Client: A phenylalanine on a target helix, with several binder side chains gathered around it, marks this site on bacterial small ribosomal subunit protein bS16. My binder is a nanobody.

The target sequence: MIKIRLSRHGMKKKPFYQIIIANVRSSRNGKFIERVGFFNPFAKKNEEKIRISTKRIQYWLEKGAKKTNRIKNLLIQFKKISSNNIKI

The starting design: QVQLQESGGGLVQAGGSLRLSCAASEHISSFEALGWFRQAPGKEREFVAAIWVSFDSTYYADSVKGRFTISRDNAKRTQYLQMSSLKPEDTAVYYCAASNYISTRLGPRYFDYWGQGTQVTVSS

Computed backbone of the complex, before any changes:
Amino acid sequence: MIKIRLSRHGMKKKPFYQIIIANVRSSRNGKFIERVGFFNPFAKKNEEKIRISTKRIQYWLEKGAKKTNRIKNLLIQFKKISSNNIKI
Amino acid sequence: QVQLQESGGGLVQAGGSLRLSCAASEHISSFEALGWFRQAPGKEREFVAAIWVSFDSTYYADSVKGRFTISRDNAKRTQYLQMSSLKPEDTAVYYCAASNYISTRLGPRYFDYWGQGTQVTVSS
């Protein structure tokens, strides 16, 4: 089973997440099929909070990959930011 | 290797119109974001317009809203900037840009691929 999920990096109190495509059975060792973006919850005003490849996510969904709940919520958050004017 | 090539720049009178084109030179994988930036002498490169392809969303700098339109033709691997009601303040080198990602920000540092630029000069 292939999942689209967040992979935690960064410091204990300042996480940074990569958005990855991974096989559920192999994800234990940090192995993944493809990195398709990131989520930085502690992004400063001049930094990207979310960067994603929606085309690569859609490709894997069409191959039967499943989104985790965290990924579903992240995509909703991104769409809200996109609809409310993005800061330059 | 992704290469972008602008064309359509030139000299135009104030109030005039111009259409810029930007073609990709190779096997384009799908871009997520397409954009135009400009740089006047002595100034930093500034955002003009962008498309986020998967959302079909367009964004414009306040200084060009209502006068410029960004568009694309996937079959021709080309994006366009239609400029109308041109002002002398629009004089700049115009750059097309692209990225394999969309982002929560729209500055030049968030685009991965760049053309070499085309000069647009708007005379009084």

Consultant: That is target Phe78, numbering each chain sequentially rather than by an antibody scheme. Binder Trp52, Phe55, Ile102 and Thr104 rest against it. Nearby, CDR3 pairs backbones with the target strand at Ile50 and Ile52, while binder Glu32 meets target Ser53, Thr54 and Lys55. All structures and binding outcomes here are computed, not measured.

Client: How does the first step, F31A, look for binding?

Consultant: Promising: predicted binding improves, and this becomes the running best. CDR1 residue 31 only grazes target Lys55, whether as phenylalanine or alanine, so the contacts don't explain why removing the ring helps.

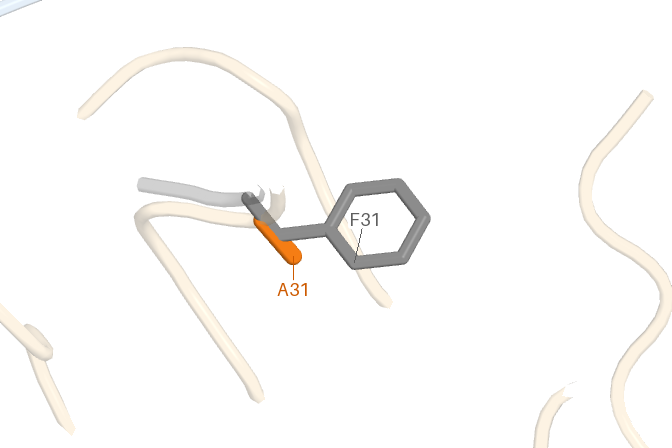
F31A, with no target residue near enough to draw; close-ups show the old side chain in gray, the new in orange and target residues in blue. The close-ups each come from a single predicted structure, whose polar contacts are dashed; the text counts only contacts that most of the models share.

Client: Pick the word for binding with S30A: stronger or weaker?

Consultant: Neither; it is predicted to be about equal. In CDR1, Ser30 brushes target Lys55, while alanine hydrogen-bonds to it through the backbone. The hydroxyl seems dispensable, but without a gain, serine stays.

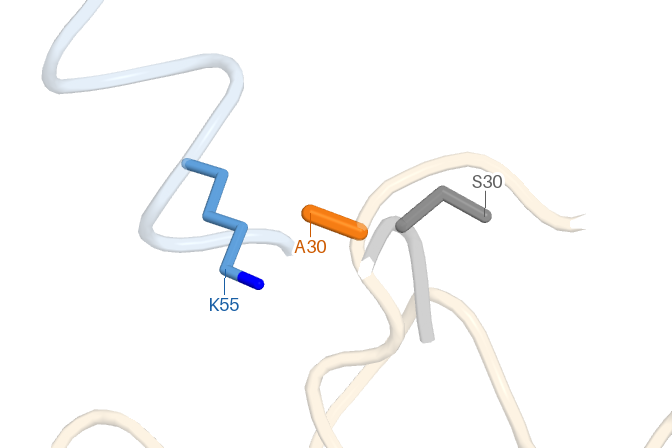
S30A beside target Lys55.

Client: Would ordering R109V give me a better binder than I have now?

Consultant: No, a far worse one is predicted. Arg109 in CDR3 has only a glancing contact with target Asn46, and valine makes no lasting contact. That hardly explains so large a loss. A β-branched residue may disturb the loop's shape, so arginine remains.

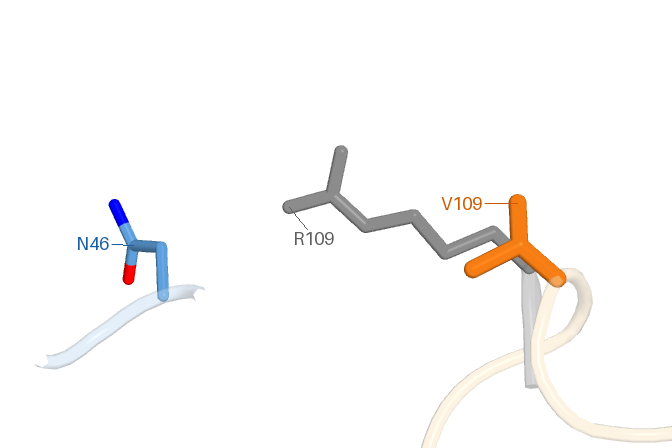
R109V beside target Asn46.

Client: Does E32D/S54D bind less or more avidly than the running best?

Consultant: More avidly, as modelled, and both changes carry forward. In CDR1, the shorter Asp32 gives up glutamate's hydrogen bond to target Ser53 but keeps those to Thr54 and the backbone of Thr54 and Lys55. In CDR2, Asp54 retains serine's bond to target Thr54, and adds packing there plus a salt bridge and a bond to the backbone at Lys55.

Elsewhere, binder Asn100 and Tyr101 gain hydrogen bonds to target Ser53 and Arg51 respectively, though Tyr101 loses some packing and binder Tyr59 loses its bond to target Ser82. Carboxylates plausibly suit the lysine and the free backbone amides at the start of this helix, but neither change can be credited alone.

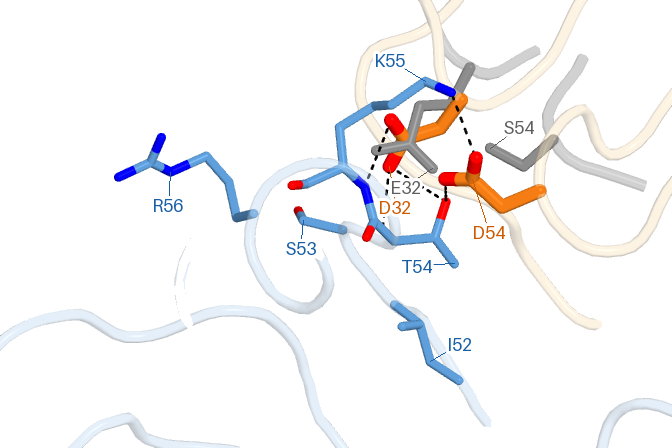
E32D/S54D with target Ile52, Ser53, Thr54, Lys55 and Arg56.

Client: Should I expect D32N/I102L to boost binding?

Consultant: No, expect a decline, so the pair is dropped. Binder Asn32 keeps aspartate's hydrogen bonds but loses the charge and the packing against target Thr54. In CDR3, Leu102 keeps the backbone pairing and touches target Phe78, but no longer nestles against Ile52 and Thr54. Lost charge, altered branching or both could be responsible.

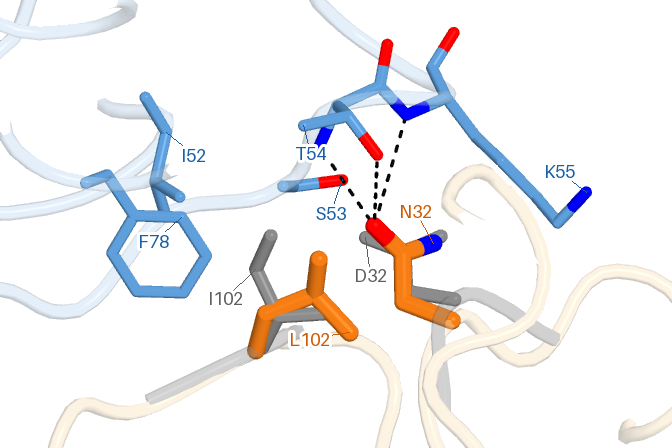
D32N/I102L with target Ile52, Ser53, Thr54, Lys55 and Phe78.

Client: How does S103I look for binding?

Consultant: Poor; predicted binding deteriorates sharply, and serine stays. Ser103 in CDR3 lies against target Glu48 and hydrogen-bonds to it. The variant cannot be placed reliably on the target, so its contacts are unknown. Isoleucine lacks the hydroxyl and may be too bulky between the two binder residues that pair with the target strand.

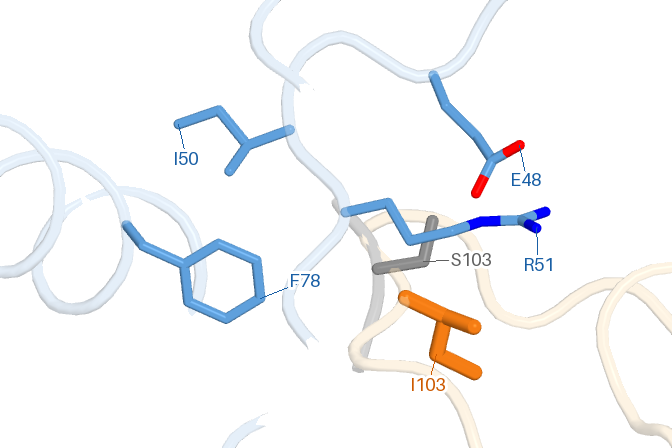
S103I laid onto the earlier design's pose, with target Glu48, Ile50, Arg51 and Phe78.

Client: Stronger or weaker with I28T?

Consultant: Neither; computed binding is about equal. Neither side chain makes a persistent target contact from this CDR1 position, which probably explains the indifference. The running best keeps Ile28.

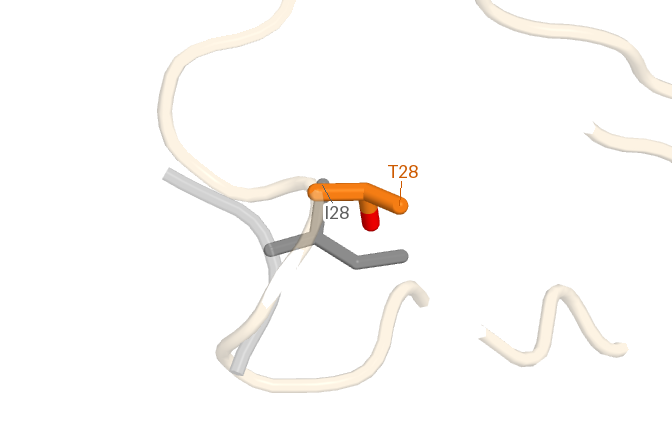
I28T, with no target residue close enough to draw.

Client: Would R105Q give me a better binder?

Consultant: No, an equivalent one is expected. Arg105 in CDR3 lies along target Asn46, Glu47 and Glu48 and bonds to the backbone of Lys45. Glutamine keeps that bond and adds one to the Glu47 backbone, while losing touch with Asn46. Despite the acidic neighbours, positive charge seems unnecessary here. The change is not adopted.

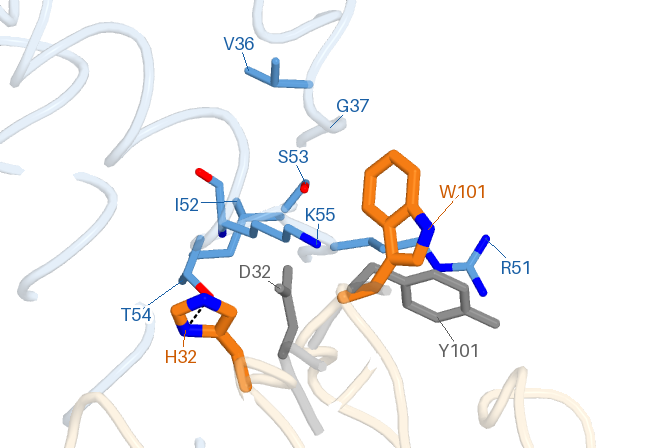
R105Q with target Lys45 through Glu48 and Ile86 through Ile88.

Client: Does D32H/Y101W bind less or more avidly than the running best?

Consultant: Far less avidly, by prediction, so neither change is kept. Binder His32 still bonds to target Thr54 but loses aspartate's bonds to the helix backbone, and binder Asp54 loses its salt bridge to target Lys55. In CDR3, Trp101 spreads over target Val36, Arg51, Ile52 and Ser53 without tyrosine's hydrogen bond to Arg51. This step alone cannot divide the blame.

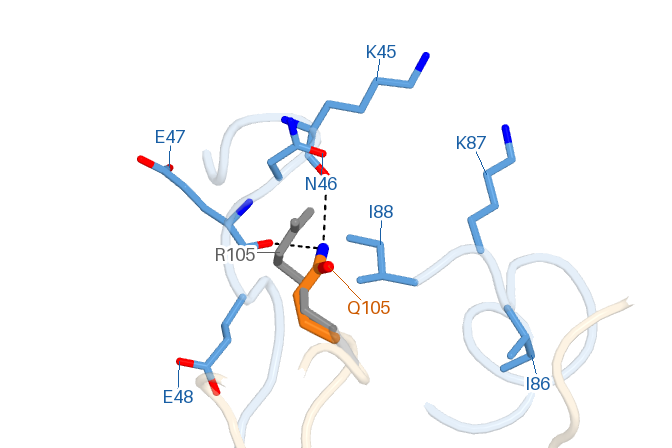
D32H/Y101W with target Val36, Gly37 and Arg51 through Lys55.

Client: Should I expect Y101L to boost binding?

Consultant: No, expect a steep decline. Leucine touches target Arg51, Ile52 and Ser53 but cannot replace tyrosine's hydrogen bond to Arg51. Binder Asn100 also loses its backbone bond to target Ser53, and binder Asp32 and Ser103 lose some packing. Tyrosine stays; it may help seat the surrounding interface.

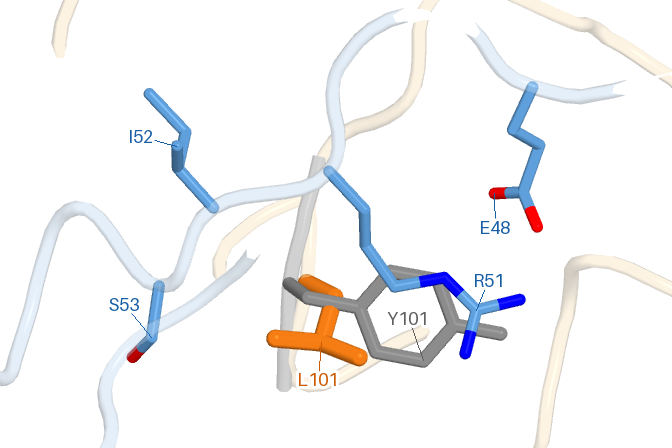
Y101L with target Glu48, Arg51, Ile52 and Ser53.

Client: How does N100D look for binding?

Consultant: Unremarkable, with predicted binding essentially unchanged. This CDR3 residue bonds to target Ser53 through its own backbone, which aspartate does too. That probably explains why the added charge matters little, and Asn100 remains.

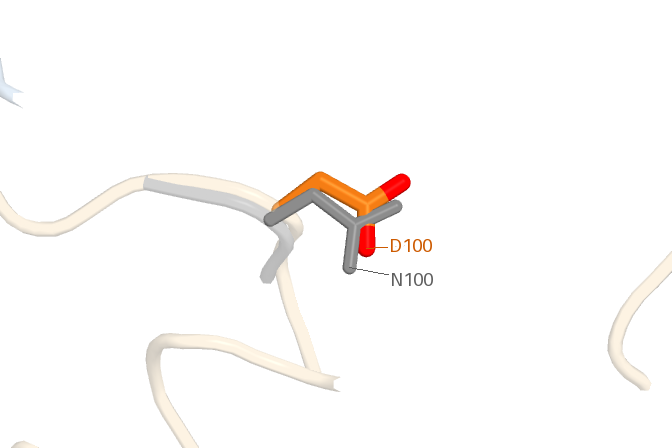
N100D, with no target residue near enough to be shown.

Client: Which word fits binding with Y101D: stronger or weaker?

Consultant: Weaker, as computed, so tyrosine stays. Aspartate forms a salt bridge with target Arg51 and a hydrogen bond to Ser53, but binder Asn100 loses its backbone bond and binder Asp54 its packing against target Lys55. The loss is milder than with leucine, suggesting that a polar partner for Arg51 helps without replacing tyrosine's ring and reach.

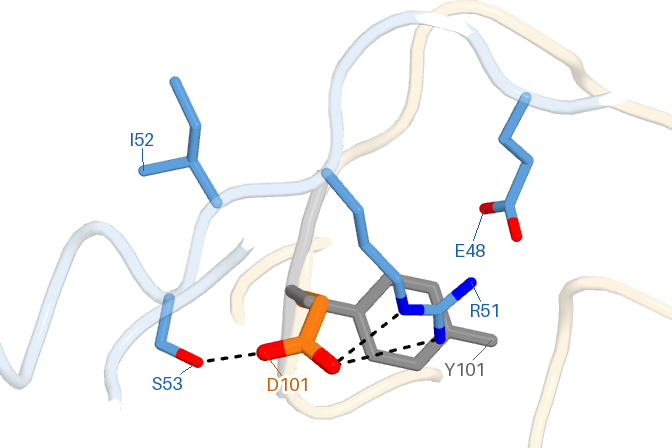
Y101D with target Glu48, Arg51, Ile52 and Ser53.

Client: Would ordering D32H alone give me a better binder?

Consultant: No, a far worse one is predicted, and aspartate stays. Again the bonds to the backbone of target Thr54 and Lys55 disappear, along with binder Asp54's salt bridge. The bulkier, mostly neutral ring probably cannot cap the helix as a carboxylate does. This change suffices for a large loss, leaving the effect of Y101W itself unresolved.

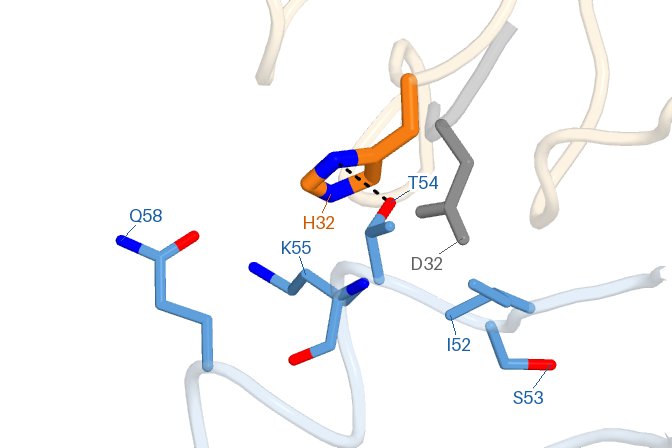
D32H with target Ile52, Ser53, Thr54, Lys55 and Gln58.

Client: Does S30N bind less or more avidly than the running best?

Consultant: About equally avidly in the predictions. Asparagine, like serine, only skims target Lys55, consistent with a position on the rim of the interface. The binder keeps Ser30.

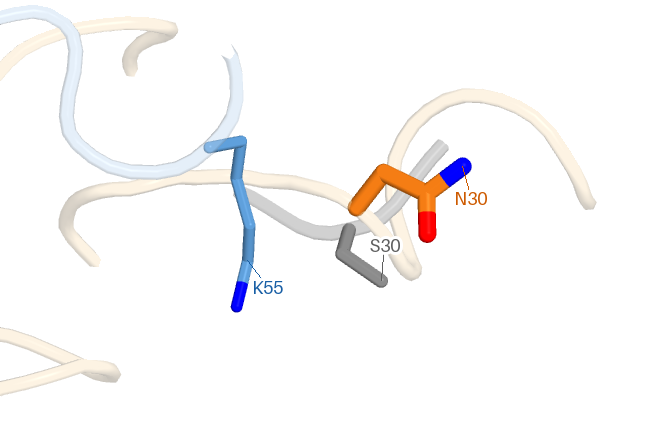
S30N beside target Lys55.

Client: Should I expect a boost from T104I/R105H?

Consultant: No, expect a decline, and both CDR3 changes are set aside. Binder Thr104 hydrogen-bonds to the backbone of target Lys49 and Ile50. Isoleucine loses those bonds and the contact with target Ile81, pairing instead with the backbone of Lys87. Binder His105 bonds to the target backbone at Lys49 rather than Lys45, and leaves Asn46 and Glu47. Weakened strand pairing is a plausible cause, but the two changes aren't separated.

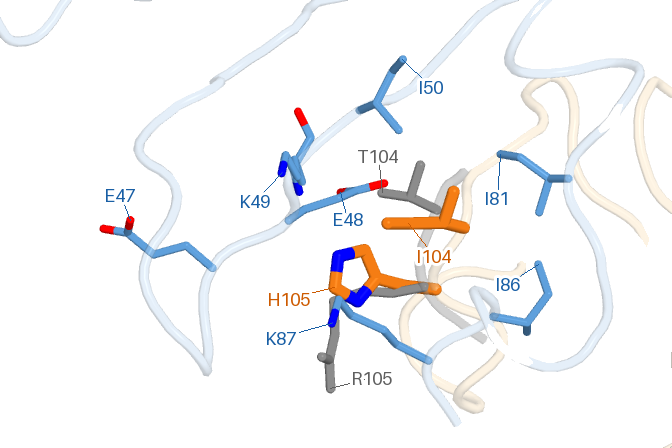
T104I/R105H with target Glu47 through Ile50, Ile81, Ile86 and Lys87.

Client: How does S30D look for binding?

Consultant: Unremarkable; modelled binding is about the same, so serine remains. Aspartate makes fuller contact with target Lys55 but forms no salt bridge. Merely placing an acid near a lysine is apparently not enough.

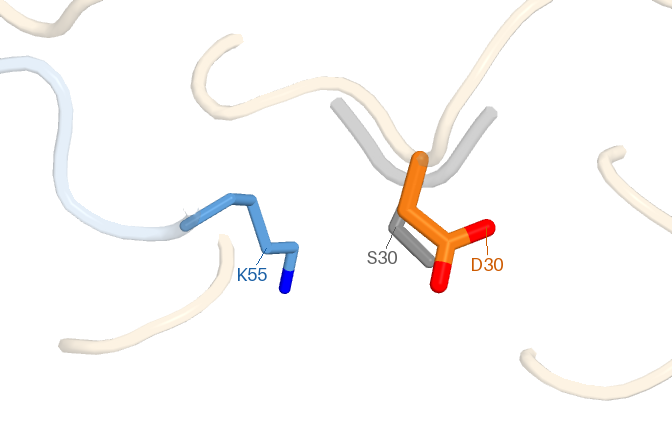
S30D beside target Lys55.

Client: Pick the word for W52F: stronger or weaker?

Consultant: Stronger, by prediction, making it the running best. In CDR2, Trp52 lies against target Phe78, Ser82 and Ile86; phenylalanine keeps the two hydrophobic partners and lets go of Ser82. Binder Arg105 also gains a bond to the backbone of target Ile88, but that appears in unimproved variants too. The smaller ring may simply fit better, though the contacts don't establish why.

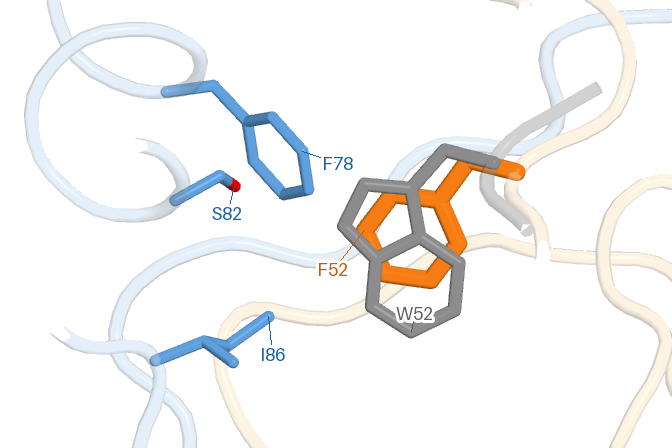
W52F with target Phe78, Ser82 and Ile86.

Client: Which design is best overall?

Consultant: The one carrying F31A/E32D/W52F/S54D. It is predicted to bind far better than the start, with a confidently modelled interface.

Its sequence: QVQLQESGGGLVQAGGSLRLSCAASEHISSADALGWFRQAPGKEREFVAAIFVDFDSTYYADSVKGRFTISRDNAKRTQYLQMSSLKPEDTAVYYCAASNYISTRLGPRYFDYWGQGTQVTVSS

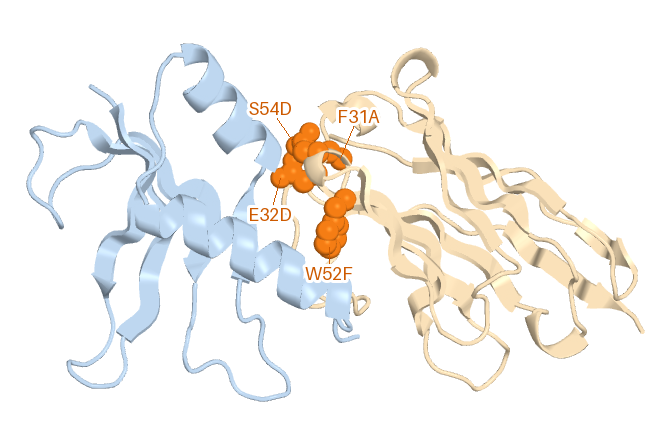
The whole final complex, with the target pale blue, the binder pale orange and side chains that differ from the start as orange spheres.

Client: What does this target want from a binder?

Consultant: The predictions favor short carboxylates at binder positions 32 and 54, facing the helix start at target Thr54 and Lys55. Along the target strand, they favor a CDR3 with tyrosine at 101 for target Arg51 and a small hydroxyl-bearing serine at 103 for target Glu48. Binder Ile102 and Thr104 supply backbone pairing and packing, though their replacements appear only in double changes.

Around target Phe78 and Ile86, they favor phenylalanine over tryptophan at binder position 52, alongside the unvaried Phe55, Tyr59 and Leu106. They also favor alanine over phenylalanine at binder position 31 and arginine over valine at 109, for reasons the contacts leave open.

Binder positions 28, 30 and 100 tolerate the changes tried, as 105 does glutamine, without predicted gain. The predictions argue against histidine at 32, leucine or aspartate at 101 and isoleucine at 103, and more broadly against trading well-placed hydrogen bonds for extra bulk or packing.